# Reading a minibinder interface on a VapC toxin

The starting design is a 64-residue minibinder against a type II toxin-antitoxin system VapC family toxin from Verrucomicrobiaceae. All structures and binding outcomes here are computed, not measured.

Target: MSVCADTGFIVKLYLKEANSPQALALLASLSPPIFVTTWHVLEVSNAIQRAVFVGGITPAQASQLLSIFDSDLRNGVFNLVEIDHDAVLELARRLTLNHTPVIGTRSLDVLHVASAIELEATDFVSFDQRQRDAAKAEGLNILP

Starting design: SDEEKLLEILEAVEKGEVDEEQKEELEEIMERYGMAAAALRMYLDDGEYDIVAMIIQAFIESRR

Here is the predicted structure of the unmutated complex.
Amino acid sequence: MSVCADTGFIVKLYLKEANSPQALALLASLSPPIFVTTWHVLEVSNAIQRAVFVGGITPAQASQLLSIFDSDLRNGVFNLVEIDHDAVLELARRLTLNHTPVIGTRSLDVLHVASAIELEATDFVSFDQRQRDAAKAEGLNILP
Amino acid sequence: SDEEKLLEILEAVEKGEVDEEQKEELEEIMERYGMAAAALRMYLDDGEYDIVAMIIQAFIESRR
Repeated sequence: MSVCADTGFIVKLYLKEANSPQALALLASLSPPIFVTTWHVLEVSNAIQRAVFVGGITPAQASQLLSIFDSDLRNGVFNLVEIDHDAVLELARRLTLNHTPVIGTRSLDVLHVASAIELEATDFVSFDQRQRDAAKAEGLNILP
Repeated sequence: SDEEKLLEILEAVEKGEVDEEQKEELEEIMERYGMAAAALRMYLDDGEYDIVAMIIQAFIESRR
């Protein structure tokens, strides 16, 4: 079993959001590390800093969360992998052509699904219905 | 064993009697098993023990 996730799932492990309890419980039930890419690293870092912008946390709290995230990456809490970015973008374009008119997926939605496919993931973790629908259509098992 | 420690912590959480040492021990155990737990500590500190108990139960069950 190889598990990929969208960024929204990873963010819920660091910020208290509506589905954070479910995200933490799901992560607790998984054994192998979830695959992440440098796109996840960028997007998680951005989401934590945006939490400062909207007033949800202080700059000091964000610095601590970023430090924890960096430590988790170094310690193998996630499996940080390299991807073929051009292949992912080409696949993401095909997913857009095939699914966006019906499902309404946005660019980053198809990028995460395309990354999971390129990494040959079996499972995709997302609470975003559009990403879940696109991933399911591409044959990925959806979690939860 | 780690499961015995987790069951003890779970009992304390369910009673609302978890102390700082137990919170640190929970984090240490989960980190050894490769779990990202930053948000879990926030729930612990805010006293949202129903959520914490659910996560500990899921953790224990998945490893039996």

The binder lies against the target with helices 3 and 4 and the loop before helix 3. That loop and helix 3 cover target Leu13, Tyr14, Leu24 and Leu27, while helix 4 follows target Pro21 through Ser29. Binder Asp46 and Glu48 form salt bridges with target Lys16.

Each variant is compared with the best design so far, the parent sequence. Changed residues belong to the binder, and the residues they touch to the target.

## 1. Ala39Tyr + Tyr43Ile

In helix 3, Ala39 sits against target Leu13 and Tyr14, and Tyr43 covers Lys16, Ser20, Pro21 and Leu24. Does this pair hurt or help binding?

Prediction: It hurts badly, leaving no reliable binding mode. A ring may crowd position 39, and isoleucine may leave a gap at 43, but their effects cannot be separated.

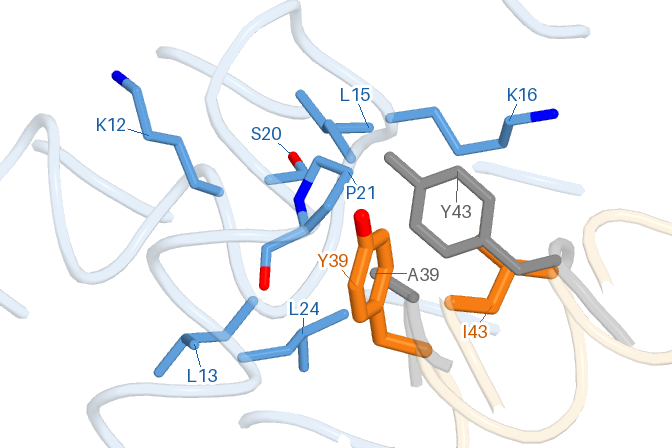
Ala39Tyr + Tyr43Ile overlaid on the parent pose near Leu13, Lys16 and Leu24, with old side chains gray, new ones orange and target residues blue. The close-ups each come from a single predicted structure, whose polar contacts are dashed; only those that persist from model to model count as bonds in the text.

## 2. Met35Ile

Loop residue Met35 touches target Leu24, Leu27 and Ala28. What does isoleucine do to the strength of the complex?

Prediction: It weakens it. Ile35 keeps Leu27 and Ala28 but misses Leu24, and binder Ala39 trades target Tyr14 for Leu24. The shorter, branched side chain may fit less well among its present neighbors.

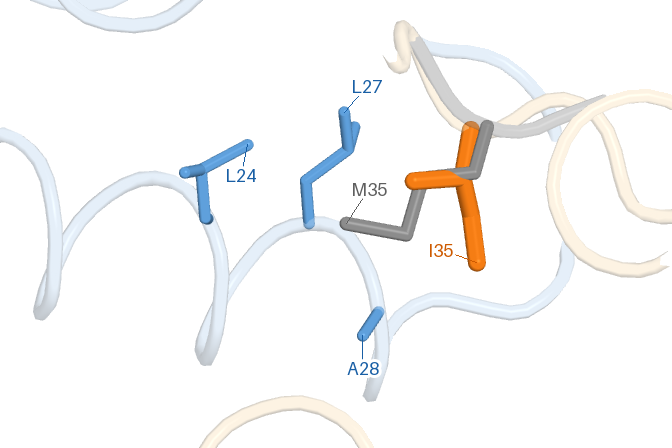
Met35Ile beside target Leu24, Leu27 and Ala28.

## 3. Met35Asp

Does aspartate in place of Met35, on the same nonpolar patch, impair binding?

Prediction: Yes, severely, and the binder cannot be placed with confidence. Burying a charge against leucines is probably too costly.

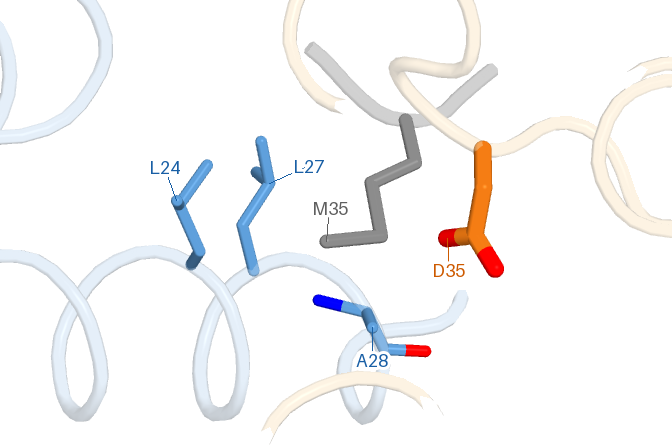
Met35Asp near target Leu24, Leu27 and Ala28.

## 4. Met35Ser

Serine is small, polar and uncharged. Does it hurt or help where Met35 meets target Leu24, Leu27 and Ala28?

Prediction: It hurts greatly, again with no dependable pose. Avoiding charge is not enough, which suggests that the patch needs hydrophobic cover.

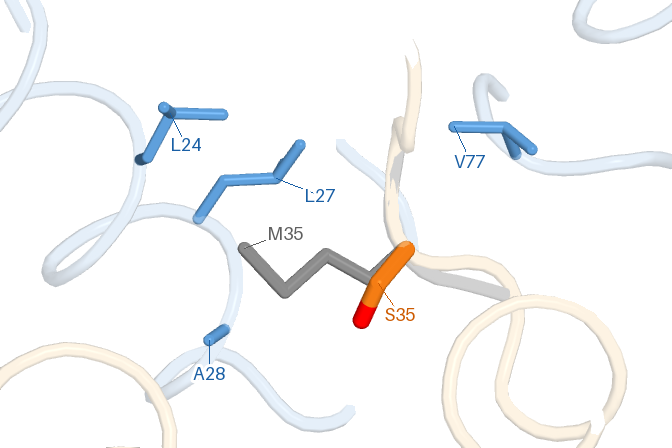
Met35Ser near target Leu24, Leu27, Ala28 and Val77.

## 5. Tyr43Leu + Ile55Arg

Tyr43 and helix 4's Ile55 both touch target Leu24. What does replacing them do to the complex?

Prediction: It weakens it sharply, and no convincing arrangement emerges. Losing the ring, bringing a charge to Leu24, or both could be responsible.

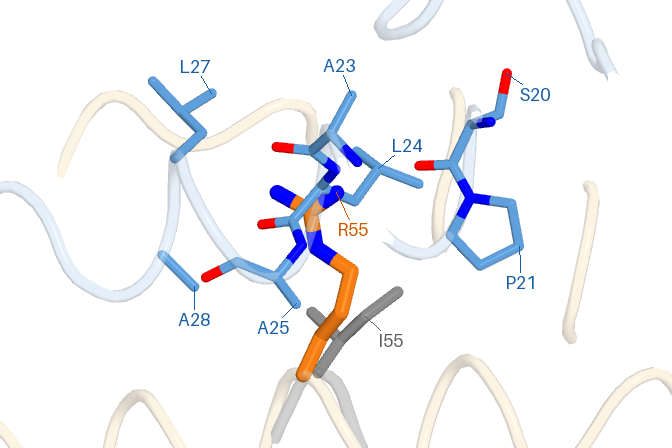
Ile55Arg overlaid on the parent pose near target Pro21, Leu24 and Ala25.

## 6. Ile55Val

Ile55 rests on target Leu24, and valine is one carbon smaller. Does the change impair binding?

Prediction: No, it improves binding, and this variant becomes the parent sequence. Val55 still touches Leu24, so the contacts do not explain the gain. Less bulk may let the helices settle more comfortably.

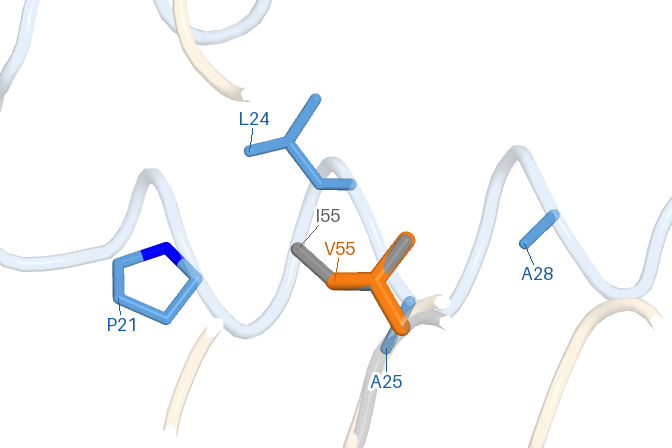
Ile55Val beside target Pro21, Leu24, Ala25 and Ala28.

## 7. Gly34Ala

Loop residue Gly34 only grazes target Pro32 and Val77. Does adding a methyl group hurt or help?

Prediction: It hurts badly. Ala34 brushes Asn75, Gly76 and Val77, while binder Met35 loses target Leu24 and binder Ala36 loses target Leu13. The loop may need a backbone shape that glycine adopts more easily.

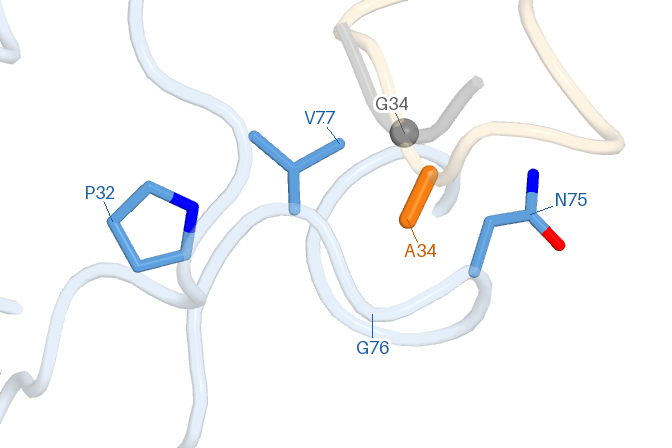
Gly34Ala near target Pro32, Asn75, Gly76 and Val77.

## 8. Glu48Gln + Arg63Val

Loop residue Glu48 pairs with target Lys16, and Arg63 in helix 4 hydrogen-bonds to the backbone of target Ala28. What do these changes do to the complex?

Prediction: They weaken it greatly, leaving its geometry uncertain. Glutamine lacks the charge and valine's side chain cannot hydrogen-bond, so either loss may matter.

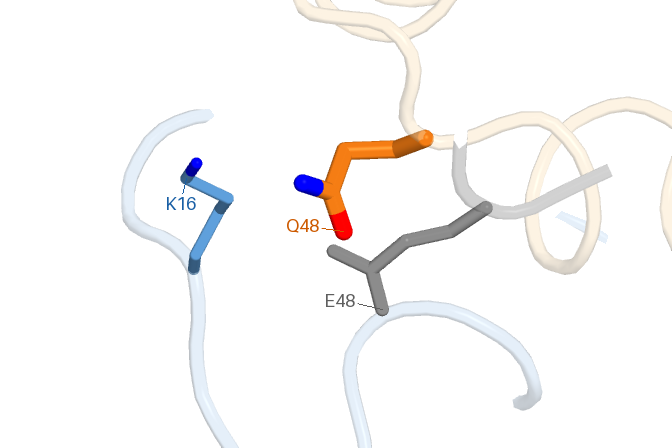
Glu48Gln near target Lys16.

## 9. Ala38Val + Ala39Leu

Both helix 3 alanines touch target Tyr14 and make backbone hydrogen bonds with Leu13, which Ala39 also lies against. Does enlarging them impair binding?

Prediction: No, binding improves, and both changes enter the parent sequence. Val38 touches Tyr14, Leu65 and Ile68, and Leu39 touches Leu13, Tyr14 and Lys16. The backbone bonds disappear, as does binder Met35's contact with target Leu24. Fuller hydrophobic packing probably compensates, though neither change can be credited alone.

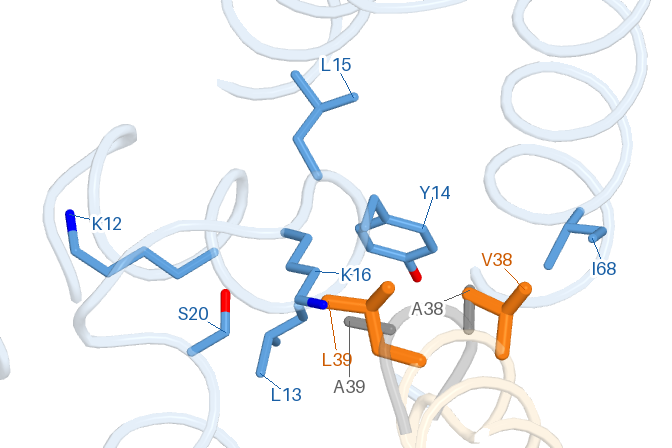
Ala38Val + Ala39Leu among target Leu13, Tyr14, Lys16 and Ile68.

## 10. Val55Trp

Val55 now contacts target Leu24 and Ala25. Does tryptophan hurt or help?

Prediction: It hurts greatly. Trp55 touches Leu24 and Ala28 and hydrogen-bonds to the Leu24 backbone, but binder Leu39 leaves target Tyr14. The large ring probably disturbs the surrounding fit, consistent with valine outperforming isoleucine here.

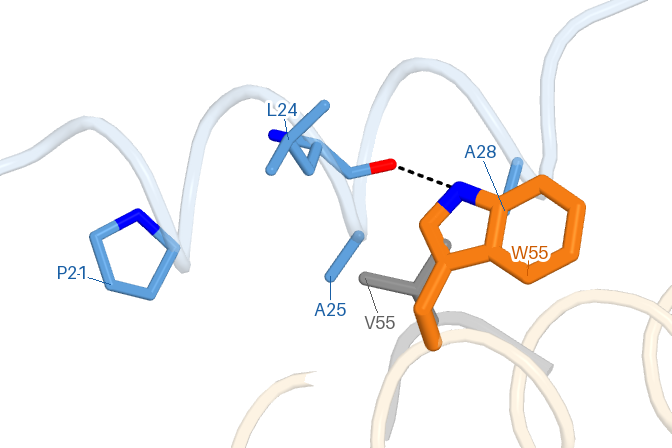
Val55Trp against target Leu24, Ala25 and Ala28.

## 11. Val38Pro + Ile51Tyr

Val38 touches target Tyr14, Leu65 and Ile68, while Ile51 in helix 4 rests on Pro21. What does this pair do to the strength of the complex?

Prediction: It weakens it sharply. The binder shifts, Pro38 keeps only Ile68, and Tyr51 spreads over Lys16, Ser20 and Pro21. Binder Ala36 and Leu39 both lose target Leu13. Proline may distort helix 3, or the ring may push the binder aside.

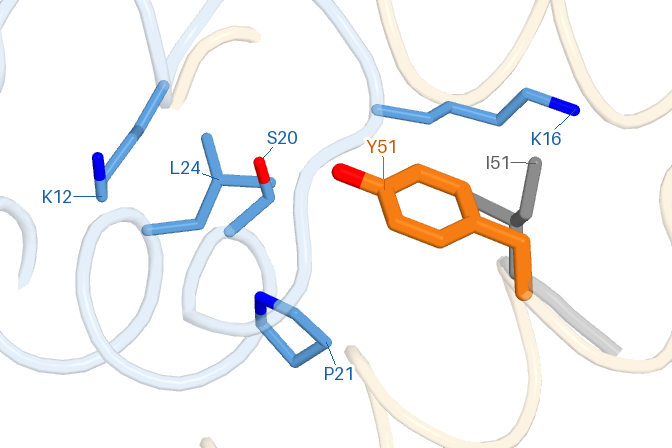
Ile51Tyr near target Lys16, Ser20 and Pro21, with the old binder overlaid on the new pose.

## 12. Ala36Ser + Met54Glu

Loop residue Ala36 contacts target Leu13 and Tyr14, and Met54 in helix 4 covers Pro21 and Ala25. Do polar replacements impair binding?

Prediction: Yes, severely. Ser36 hydrogen-bonds to target Asp72 instead, and Glu54 only skims Ala25. The new bond apparently cannot repay the nonpolar packing lost across both positions.

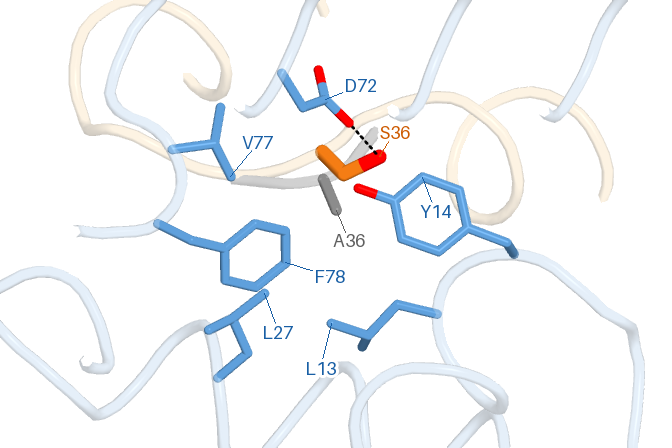
Ala36Ser near target Leu13, Tyr14 and Asp72.

## 13. Gly34Val + Leu39Ile

Gly34 lightly touches target Val77, and Leu39 meets Leu13, Tyr14 and Lys16. Does this pair hurt or help?

Prediction: It hurts badly. Val34 presses on Gly76 and Val77, while Ile39 gives up Tyr14 and picks up Leu15 and Leu24. The earlier result with alanine makes the lost glycine a suspect, but isoleucine may contribute.

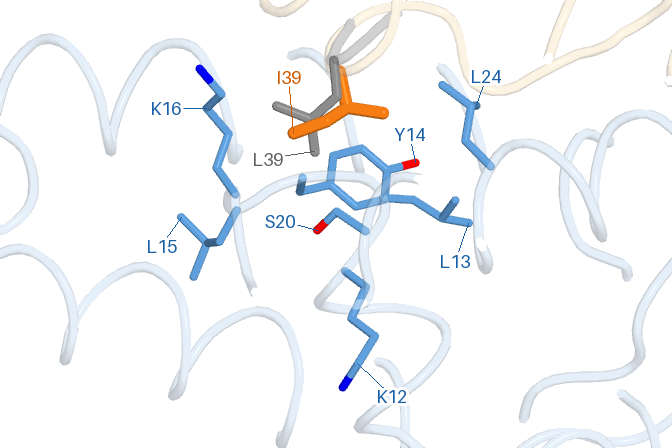
Leu39Ile among target Leu13, Tyr14, Leu15, Lys16 and Leu24.

## 14. Leu39Tyr

Leu39 nestles among target Leu13, Tyr14 and Lys16. What does tyrosine do to the complex?

Prediction: It weakens it greatly, and no trustworthy pose remains. Tyrosine now stands alone, unlike in variant 1, and the site appears to accommodate leucine but not this larger, rigid side chain.

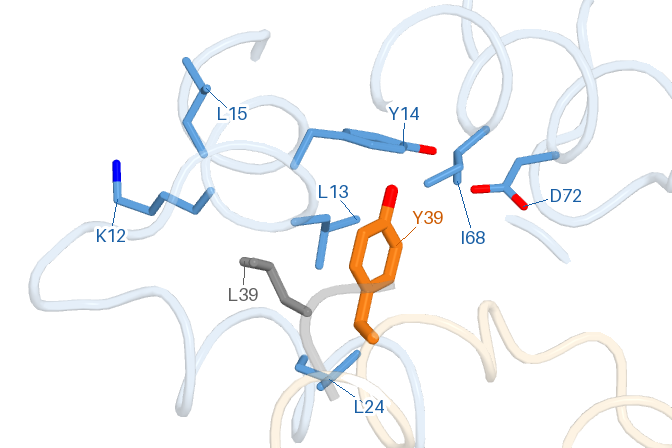
Leu39Tyr near target Leu13, Tyr14 and Leu24.

## 15. Met35Ile

In the current parent sequence, Met35 touches target Leu27 and Ala28. Does isoleucine impair binding here?

Prediction: No, it improves binding, and the change is kept. Ile35 holds the same partners, while binder Ala36 loses target Leu13 and binder Glu31 approaches the like-charged target Asp72, so the contacts do not explain the gain. The reversal from variant 2 shows that context matters: with Val38, Leu39 and Val55 present, methionine no longer reaches Leu24, so shortening it may cost less.

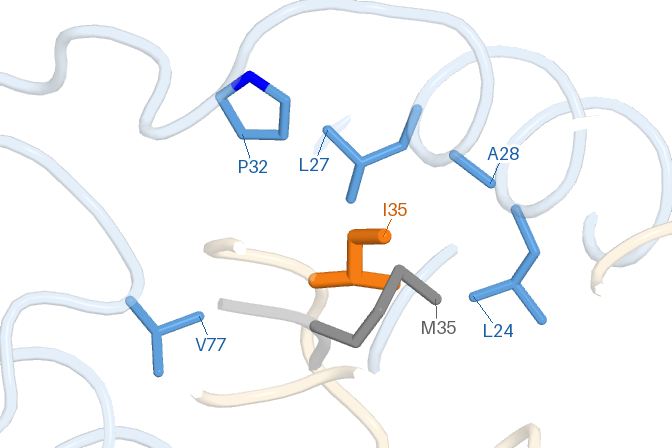
Met35Ile near target Leu24, Leu27, Ala28 and Val77.

## 16. Ile35Trp + Ala58Met

Ile35 contacts target Leu27 and Ala28, and Ala58 in helix 4 faces Ala25. Does enlarging both hurt or help?

Prediction: It hurts greatly. Trp35 adds Leu24, but Met58 only grazes Ala25, Ala28 and Ser29, and binder Ala36 and Leu39 lose target Tyr14. Either bulky residue could be unseating the binder.

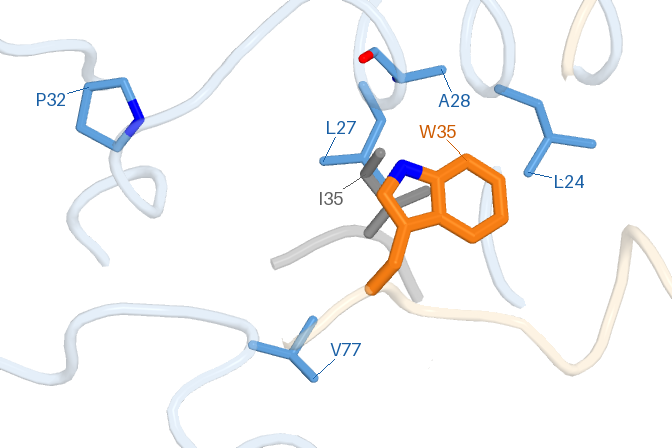
Ile35Trp near target Leu24, Leu27 and Ala28.

## What this target wants

The best design is variant 15, carrying Met35Ile + Ala38Val + Ala39Leu + Ile55Val. Its modelled interface is confident, and it is predicted to bind far better than the starting design.

Final design: SDEEKLLEILEAVEKGEVDEEQKEELEEIMERYGIAAVLLRMYLDDGEYDIVAMVIQAFIESRR

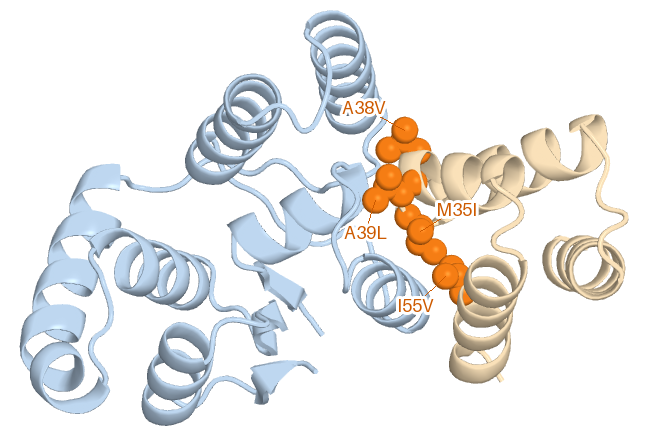
The final complex, with the target pale blue, the binder pale orange and side chains that differ from the start as orange spheres.

The predictions favor closely fitted, medium-sized hydrophobic side chains on the binder. Val38 and Leu39 cover target Tyr14 and its surroundings, and Val55 meets target Leu24. Position 35 needs a nonpolar residue over target Leu27 and Ala28, with isoleucine preferred only after the other changes. Glycine is favored at 34.

Binder Ala36, Tyr43, Glu48, Ile51, Met54, Ala58 and Arg63 are reasonable to keep, although each is changed only in combination. Of these, Tyr43, Ile51 and Met54 surround target Pro21, and Arg63 hydrogen-bonds to the target backbone at Ala28 and Leu30.

The predictions disfavor small polar or charged residues at 35, tyrosine at 39 and tryptophan at 55. Several losing variants also pull binder position 39 off target Tyr14, making that contact worth watching. Extra polar bonds do not guarantee a gain: binder Asp46 regains its salt bridge with target Lys16 in variants 10, 13 and 16, yet each is predicted to bind far worse.